The target is a DUF4352 domain-containing protein from Georgenia, and the sequence used here may be just one domain of it.

Target sequence: MDETADFGTGLTVSLTEIVPVQGVARAPGEIAGPALAVTVEATNSSAGALSLDGVTVFVSYGQDRTPATDFEQGSAPLRGDLAAGSSATGTYVFAVPEDRRDDVRVEISYTGAAPTVAFGGSVD

The binder is an antibody Fv with heavy (HC) and light (LC) variable domains, each numbered sequentially along its chain.

Starting design: VH: QVQLQQSGPELVRPGASVKMSCKASGYPYYMRVIHWVKQRPGQALEWIGMINLYSGSSTLNQKFRGKATLNVDKSSNTAYMQLSSLTSEDSAVYYCARLLPQNSYWGQGTTLTVSS VL: DIQMTQSPASLSASVGETVTITCRASENIQKQLTWYQQKQGKSPQLLVYNADELGEGVPSRFSGSGSGTQFSLKINSLQPEDFGGYFCQHQYSKNPTFGGGTKLEVK

This is the structural model for those sequences.
Amino acid sequence: MDETADFGTGLTVSLTEIVPVQGVARAPGEIAGPALAVTVEATNSSAGALSLDGVTVFVSYGQDRTPATDFEQGSAPLRGDLAAGSSATGTYVFAVPEDRRDDVRVEISYTGAAPTVAFGGSVD
Amino acid sequence: QVQLQQSGPELVRPGASVKMSCKASGYPYYMRVIHWVKQRPGQALEWIGMINLYSGSSTLNQKFRGKATLNVDKSSNTAYMQLSSLTSEDSAVYYCARLLPQNSYWGQGTTLTVSS
Amino acid sequence: DIQMTQSPASLSASVGETVTITCRASENIQKQLTWYQQKQGKSPQLLVYNADELGEGVPSRFSGSGSGTQFSLKINSLQPEDFGGYFCQHQYSKNPTFGGGTKLEVK
């Protein structure tokens, strides 16, 4: 499935939802406006605990791959330790204009490894 | 508008099976997962499982293994749940739901009555 | 599975009072806790997500707080429409679980 990043260490991160939300500006430099909430699920199939702190989720849009800025409010990033055999859910909120959602890319990386494209296409 | 329309009430005998449906509509967005939830009268909600409408992959609460079976019909965007070997403990309202980061969408519920 | 323990199970209050409902998770769920309202015979309605963020259209008299394992829902200045059921749910893993619920009744 092109919706899953498999990092080969027993950690997988799957994309489950991309939904429109209203981005709310709480941190300096954030601008309220149309956003997408991206939901992912991390699963640890290895024998030991894995840290989720190294997981990065990134969104770009348009042919020029415009990077989407993120919002602190509404997000619940993957972080902390994930026990063997367990799963965890993360949510990331990115500014994406309503008229720029025909070419959205979601990329996931772990501990600095090359990113895996978890989604590429239209969100509408 | 996002909507989940569930099938109507069921009155069945002990030992029978029942199949109920949850039709999803108004989804212009990437939404893959439907959850199923049980609620007996005056009691807490109990998670039964979830199913991915795109892949058909499902996860069940261990308590419901052998009791519940989840399926999808992608062409009609409809999730199904079958409950087998019914007893009075299965009498409840059953909900389907979308549980999203900032929102939830719930069906109206299907009332199941198991009566001899 | 992560168990959610909610208290009190029932609560009587008058219009205009302020009430607090609590929810404890058996494991650290960070801030991935949702509060719902459920009127008798109706489907649940989302009030708070991520522990302390109000859902769309939810009155500001509702507020959530907490992180880790301890969470609270506060309702300031109760209105007649606020009586009913309330419960928490975690979204920390793909196997979500629900609190036992709180029945809020008019005194």

The starting site includes the target strand from Leu15 to Val21, facing the heavy chain, and the Gln73 to Arg79 loop and the strand around Thr89, facing the light chain. Residues marked HC or LC belong to the binder, and all others to the target. Every structure and binding effect here is computed rather than measured.

What happens to affinity when LC p.Asn50Phe is introduced? Predicted affinity rises. In CDR-L2, LC Asn50 hydrogen-bonds to the backbone of Gly74, whereas the phenylalanine rests against Gly74, Ser75, Ala76 and Thr91. These small residues probably leave an accessible surface that a flat ring can cover. This variant becomes the current lead.

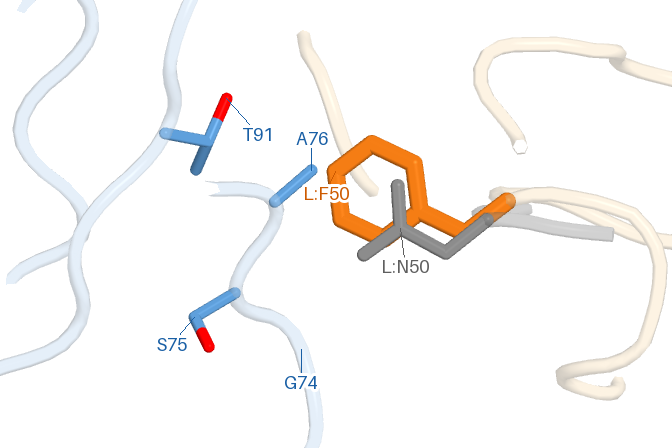
LC p.Asn50Phe beside Gly74, Ser75, Ala76 and Thr91, with the old side chain gray, the new one orange and target residues blue. Only one of the repeated predictions is pictured each time, with dashes for its possible hydrogen bonds; the description keeps to bonds found in a majority of the models.

How does HC p.Pro28Thr affect recognition of the target? Modelled recognition improves. HC Pro28, in CDR-H1, only grazes Val123 and Asp124, and the threonine makes no lasting contact. The contacts do not explain the gain, though removing proline may let the loop settle differently. The edit is carried forward.

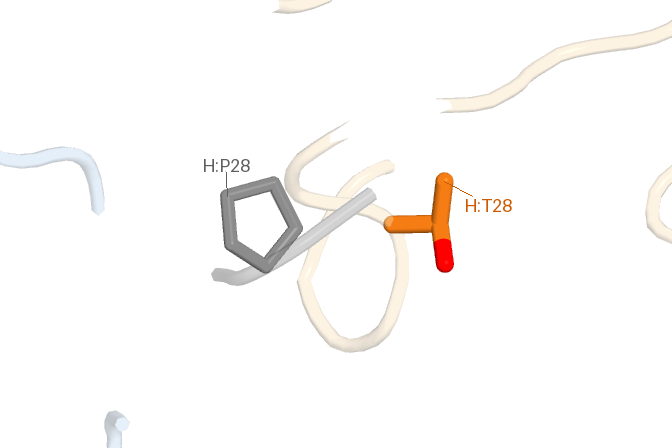
HC p.Pro28Thr, with the old binder laid onto the new pose and no target residue close enough to draw.

Is binding preserved in the HC p.Arg32Asn variant? No, predicted binding is greatly reduced. HC Arg32 forms a salt bridge with Glu3 and leans on Thr16, but with asparagine the binder cannot be placed reliably. A short, neutral, polar side chain may offer nothing in exchange for those contacts. The current lead stands.

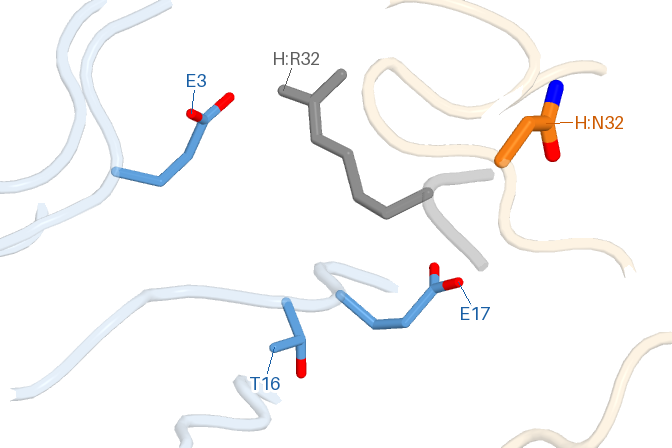
HC p.Arg32Asn with Glu3, Thr16 and Glu17.

Does HC p.Val33Asn + HC p.Gln102Phe + LC p.Lys31Glu sacrifice binding strength? No, predicted strength improves. HC Asn33 keeps the hydrogen bond from its backbone to Glu17. In CDR-H3, HC Gln102 touches Val21 and bonds to the Gly74 backbone, while phenylalanine lies against the nonpolar Val19, Val21 and Ala37. In CDR-L1, LC Lys31 has no steady partner, but glutamate forms a salt bridge with Arg79.

Both the greasy contact and the charge pairing make chemical sense, although this variant cannot apportion the credit. All three edits enter the current lead.

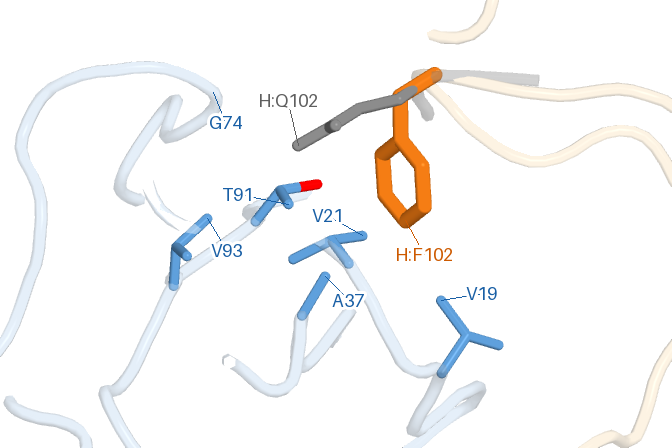
HC p.Gln102Phe with Val19, Val21, Ala37, Gly74, Thr91 and Val93.

What would you predict for target engagement after the reversal LC p.Phe50Asn? Probably weaker engagement. The ring's contact with Gly74, Ser75, Ala76 and Thr91 gives way to a hydrogen bond with the Ser75 backbone. HC Phe102 also trades Val19 for Gly74 and Val93, and backbone bonds from HC Arg32 and LC Lys94 disappear. Phenylalanine has now outperformed asparagine in two backgrounds, suggesting that covering this loop is worth more than a hydrogen bond to it. LC Phe50 stays.

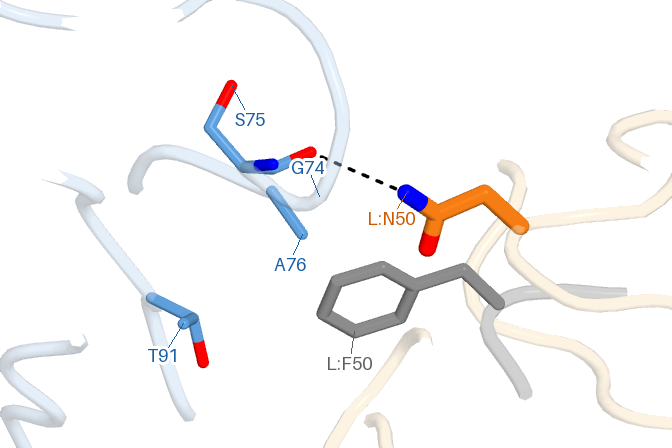
LC p.Phe50Asn with Gly74, Ser75, Ala76 and Thr91.

What happens to affinity with HC p.Asn33Thr? Predicted affinity holds about steady. Threonine bonds to Glu17 through its backbone, just as asparagine and valine do, which probably explains why the side chain matters little. The current lead keeps HC Asn33.

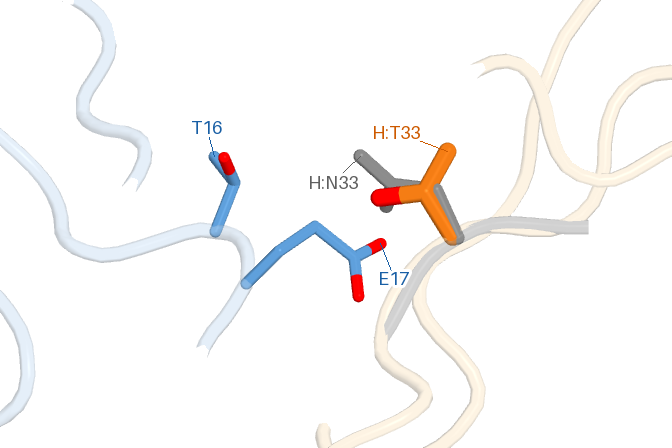
HC p.Asn33Thr with Thr16 and Glu17.

Can you work out the effect of HC p.Tyr29Ile + LC p.Phe50Glu + LC p.Tyr92Asn on recognition? Modelled recognition suffers badly. In the current lead, HC Tyr29 meets Phe119 and bonds to the Ser122 backbone, LC Phe50 covers the Gly74 loop, and LC Tyr92 in CDR-L3 sits against Ala88 while its backbone bonds to Thr89. The variant has no dependable pose from which to read new contacts. Losing three aromatic rings at once plausibly removes too much packing, but no single edit can be blamed. None is kept.

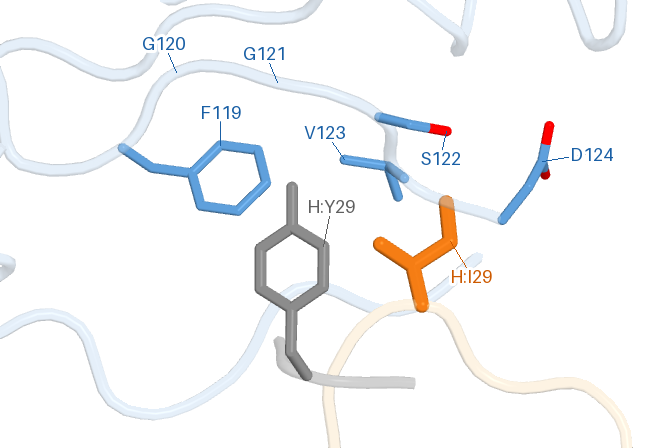
HC p.Tyr29Ile with target residues Phe119 through Asp124, the variant laid onto the earlier design's pose.

Is binding preserved with LC p.Gln30Asn + LC p.Ser93Thr? No, computed binding is reduced. LC Gln30 hydrogen-bonds to both the backbone and side chain of Arg79. Asparagine, one carbon shorter, still touches Arg79 but makes neither bond. LC Ser93 skims Ser87 and Thr89, and threonine skims only Ser87. Elsewhere, LC Lys94 stops packing against Ser87 and HC Arg32 loses its backbone bond to Glu17. Shorter reach is a plausible cause, though the edits are not tested apart. Both are dropped.

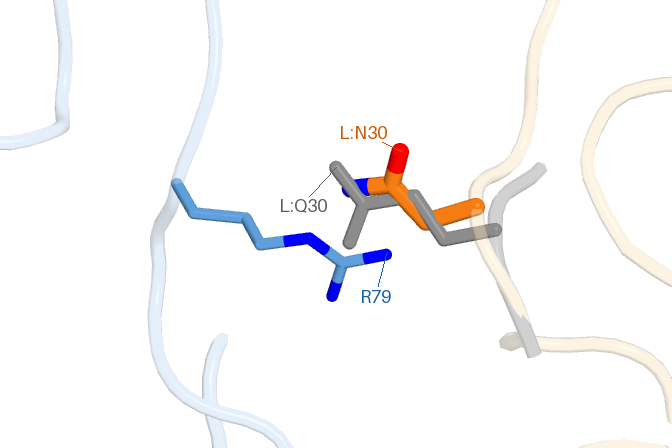
LC p.Gln30Asn with Arg79.

Does HC p.Tyr29Phe + HC p.Pro101Ser sacrifice binding strength? Yes, much predicted strength is lost. Lacking the hydroxyl, HC Phe29 lies against Val19 and Pro20, where the tyrosine meets Phe119 and Ser122. In CDR-H3, the packing of HC Pro101 against Thr91 becomes a hydrogen bond from serine, and LC Gln30 loses a bond to Arg79. The relocated ring, a loop loosened without proline, or both could be responsible. The current lead is unchanged.

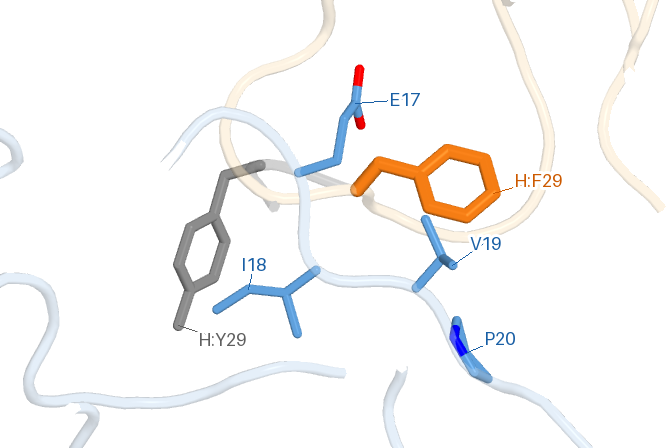
HC p.Tyr29Phe with Glu17, Ile18, Val19 and Pro20, the old binder laid onto the new pose.

What consequence would you expect from HC p.Arg32Met + HC p.Asn103Glu? Probably stronger engagement. HC Arg32 gives up Glu3, Thr16 and Glu17, and the methionine settles against Val19. HC Asn103 has no stable contact, and glutamate merely brushes Pro20 and Val21. The pose shifts, so that HC Met31 gains contact with Leu15 and Glu17 and pairs backbones with Ile18. Meanwhile HC Arg98 and HC Leu100 lose their side-chain contacts with Glu17, and HC Phe102 leaves Val19.

The Glu3 salt bridge is therefore dispensable in this pose. Methionine may offer nonpolar packing that asparagine cannot, though its effect is not separable from that of HC Glu103. Both edits join the current lead.

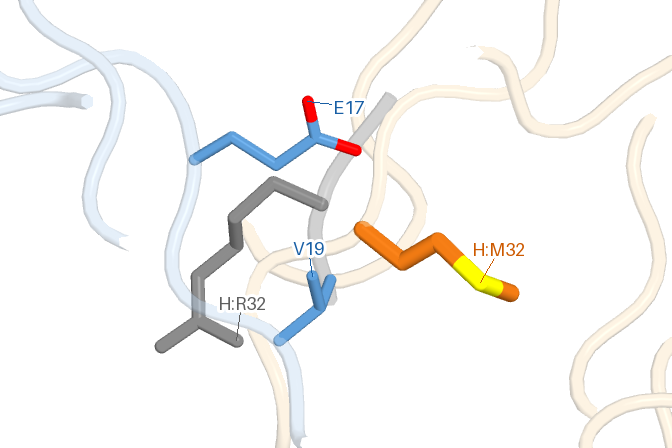
HC p.Arg32Met with Glu17 and Val19, the old binder laid onto the new pose.

What happens to affinity when HC p.Tyr29Ala + HC p.Leu99Glu is introduced? Predicted affinity falls sharply. HC Tyr29 now rests on Asp124, which alanine scarcely reaches. HC position 99 lies at the fringe of Glu17 before and after, and the pose shifts. Lost packing or repulsion between the two glutamates could each contribute. Neither edit is retained.

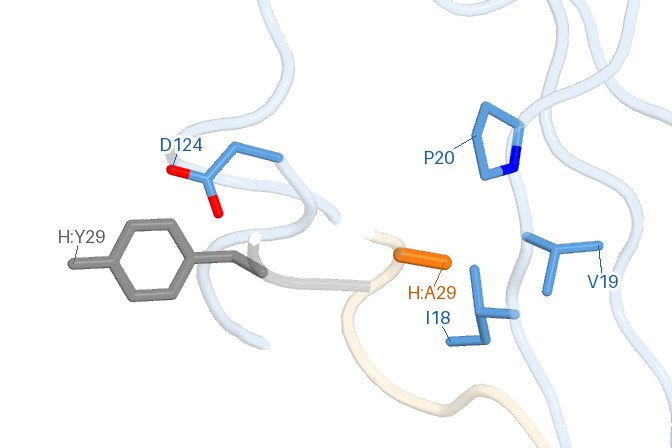
HC p.Tyr29Ala with Ile18, Val19, Pro20 and Asp124, the old binder laid onto the new pose.

How is recognition affected by HC p.Tyr29Asn + HC p.Met31Arg + HC p.Leu100Ile? Modelled recognition looks essentially the same. HC Asn29 keeps contact with Asp124 and adds a bond to its backbone. HC Arg31 loses methionine's packing against Met1, Leu15 and Ile18, but retains Glu17, Phe119 and the backbone pairing with Ile18, and bonds to the Ser122 backbone. HC Ile100 meets Val19 as leucine does, and HC Glu103 now packs against Val21. Gains and losses may cancel, and a ring at HC position 29 seems unnecessary in this combination. The current lead remains.

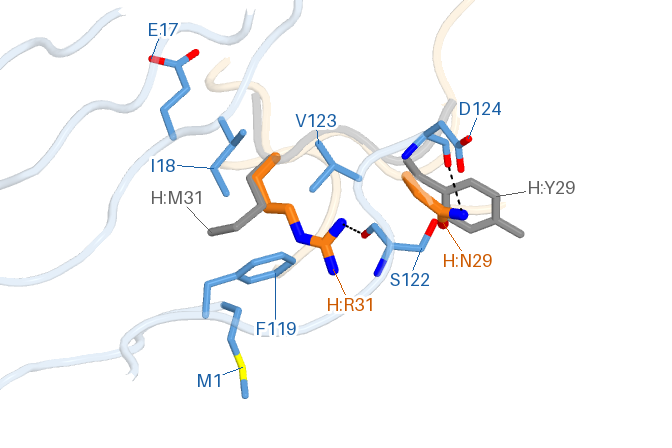
HC p.Met31Arg + HC p.Tyr29Asn with Met1, Glu17, Ile18, Phe119, Ser122, Val123 and Asp124.

Is binding preserved in the HC p.Met31Tyr variant? Yes, predicted binding is essentially preserved. Tyrosine lets go of Met1 and Leu15 but keeps Glu17, Ile18 and Phe119, while HC Tyr27 picks up Val19 and the Pro20 backbone. Methionine, arginine and tyrosine all preserve the backbone pairing with Ile18, which may explain this position's tolerance. HC Met31 stays.

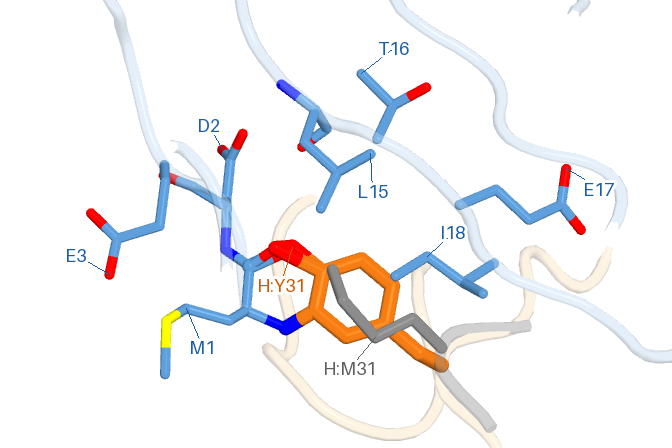
HC p.Met31Tyr with Met1, Asp2, Glu3 and Leu15 through Ile18.

Does HC p.Pro101Thr sacrifice binding strength? Yes, predicted strength drops. Proline sits against Thr91, whereas threonine only grazes Thr91 and Gly74. Together with the serine variant, this suggests that proline's compact ring or its restraint of the loop is useful. The edit is discarded.

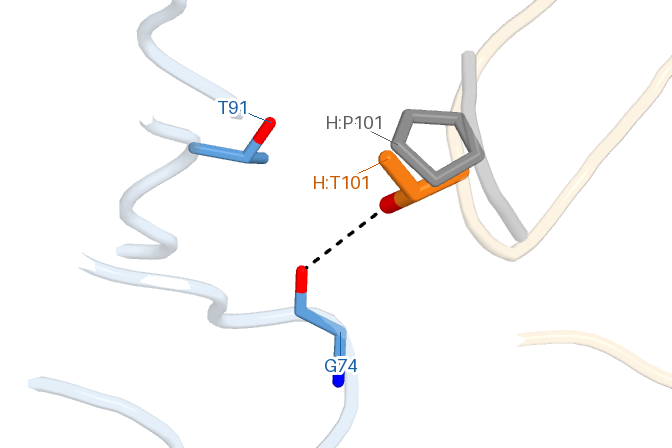
HC p.Pro101Thr with Gly74 and Thr91.

The best design overall carries HC p.Pro28Thr + HC p.Arg32Met + HC p.Val33Asn + HC p.Gln102Phe + HC p.Asn103Glu + LC p.Lys31Glu + LC p.Asn50Phe. It is predicted to bind far better than the starting design, with a confidently modelled interface.

Final design: VH: QVQLQQSGPELVRPGASVKMSCKASGYTYYMMNIHWVKQRPGQALEWIGMINLYSGSSTLNQKFRGKATLNVDKSSNTAYMQLSSLTSEDSAVYYCARLLPFESYWGQGTTLTVSS VL: DIQMTQSPASLSASVGETVTITCRASENIQEQLTWYQQKQGKSPQLLVYFADELGEGVPSRFSGSGSGTQFSLKINSLQPEDFGGYFCQHQYSKNPTFGGGTKLEVK

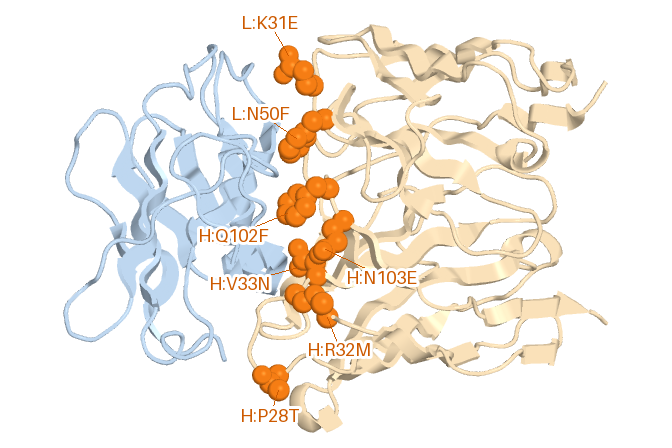
The whole final complex, with the target pale blue, the binder pale orange and side chains that differ from the start as orange spheres.

For this target, the predictions favor nonpolar cover for Val19, Val21 and Val93, supplied by HC Met32, HC Leu100 and HC Phe102, along with HC Pro101 against Thr91. The best isolated evidence supports a ring, LC Phe50, over Gly74 to Ala76. Arg79 appears to suit an acid and a long amide, LC Glu31 and LC Gln30, although both were tested only alongside other edits. Backbone bonds from HC Met31 to Ile18, HC Asn33 to Glu17 and LC Tyr92 to Thr89 also hold the modelled interface, and the first two survive side-chain changes.

The predictions argue against asparagine at HC position 32 or LC position 50, and against small hydroxyl side chains at HC position 101. Removing several rings together, placing an acid near Glu17 at HC position 99, or changing HC Tyr29 to isoleucine, phenylalanine or alanine also looks risky, though that evidence comes only from combined edits.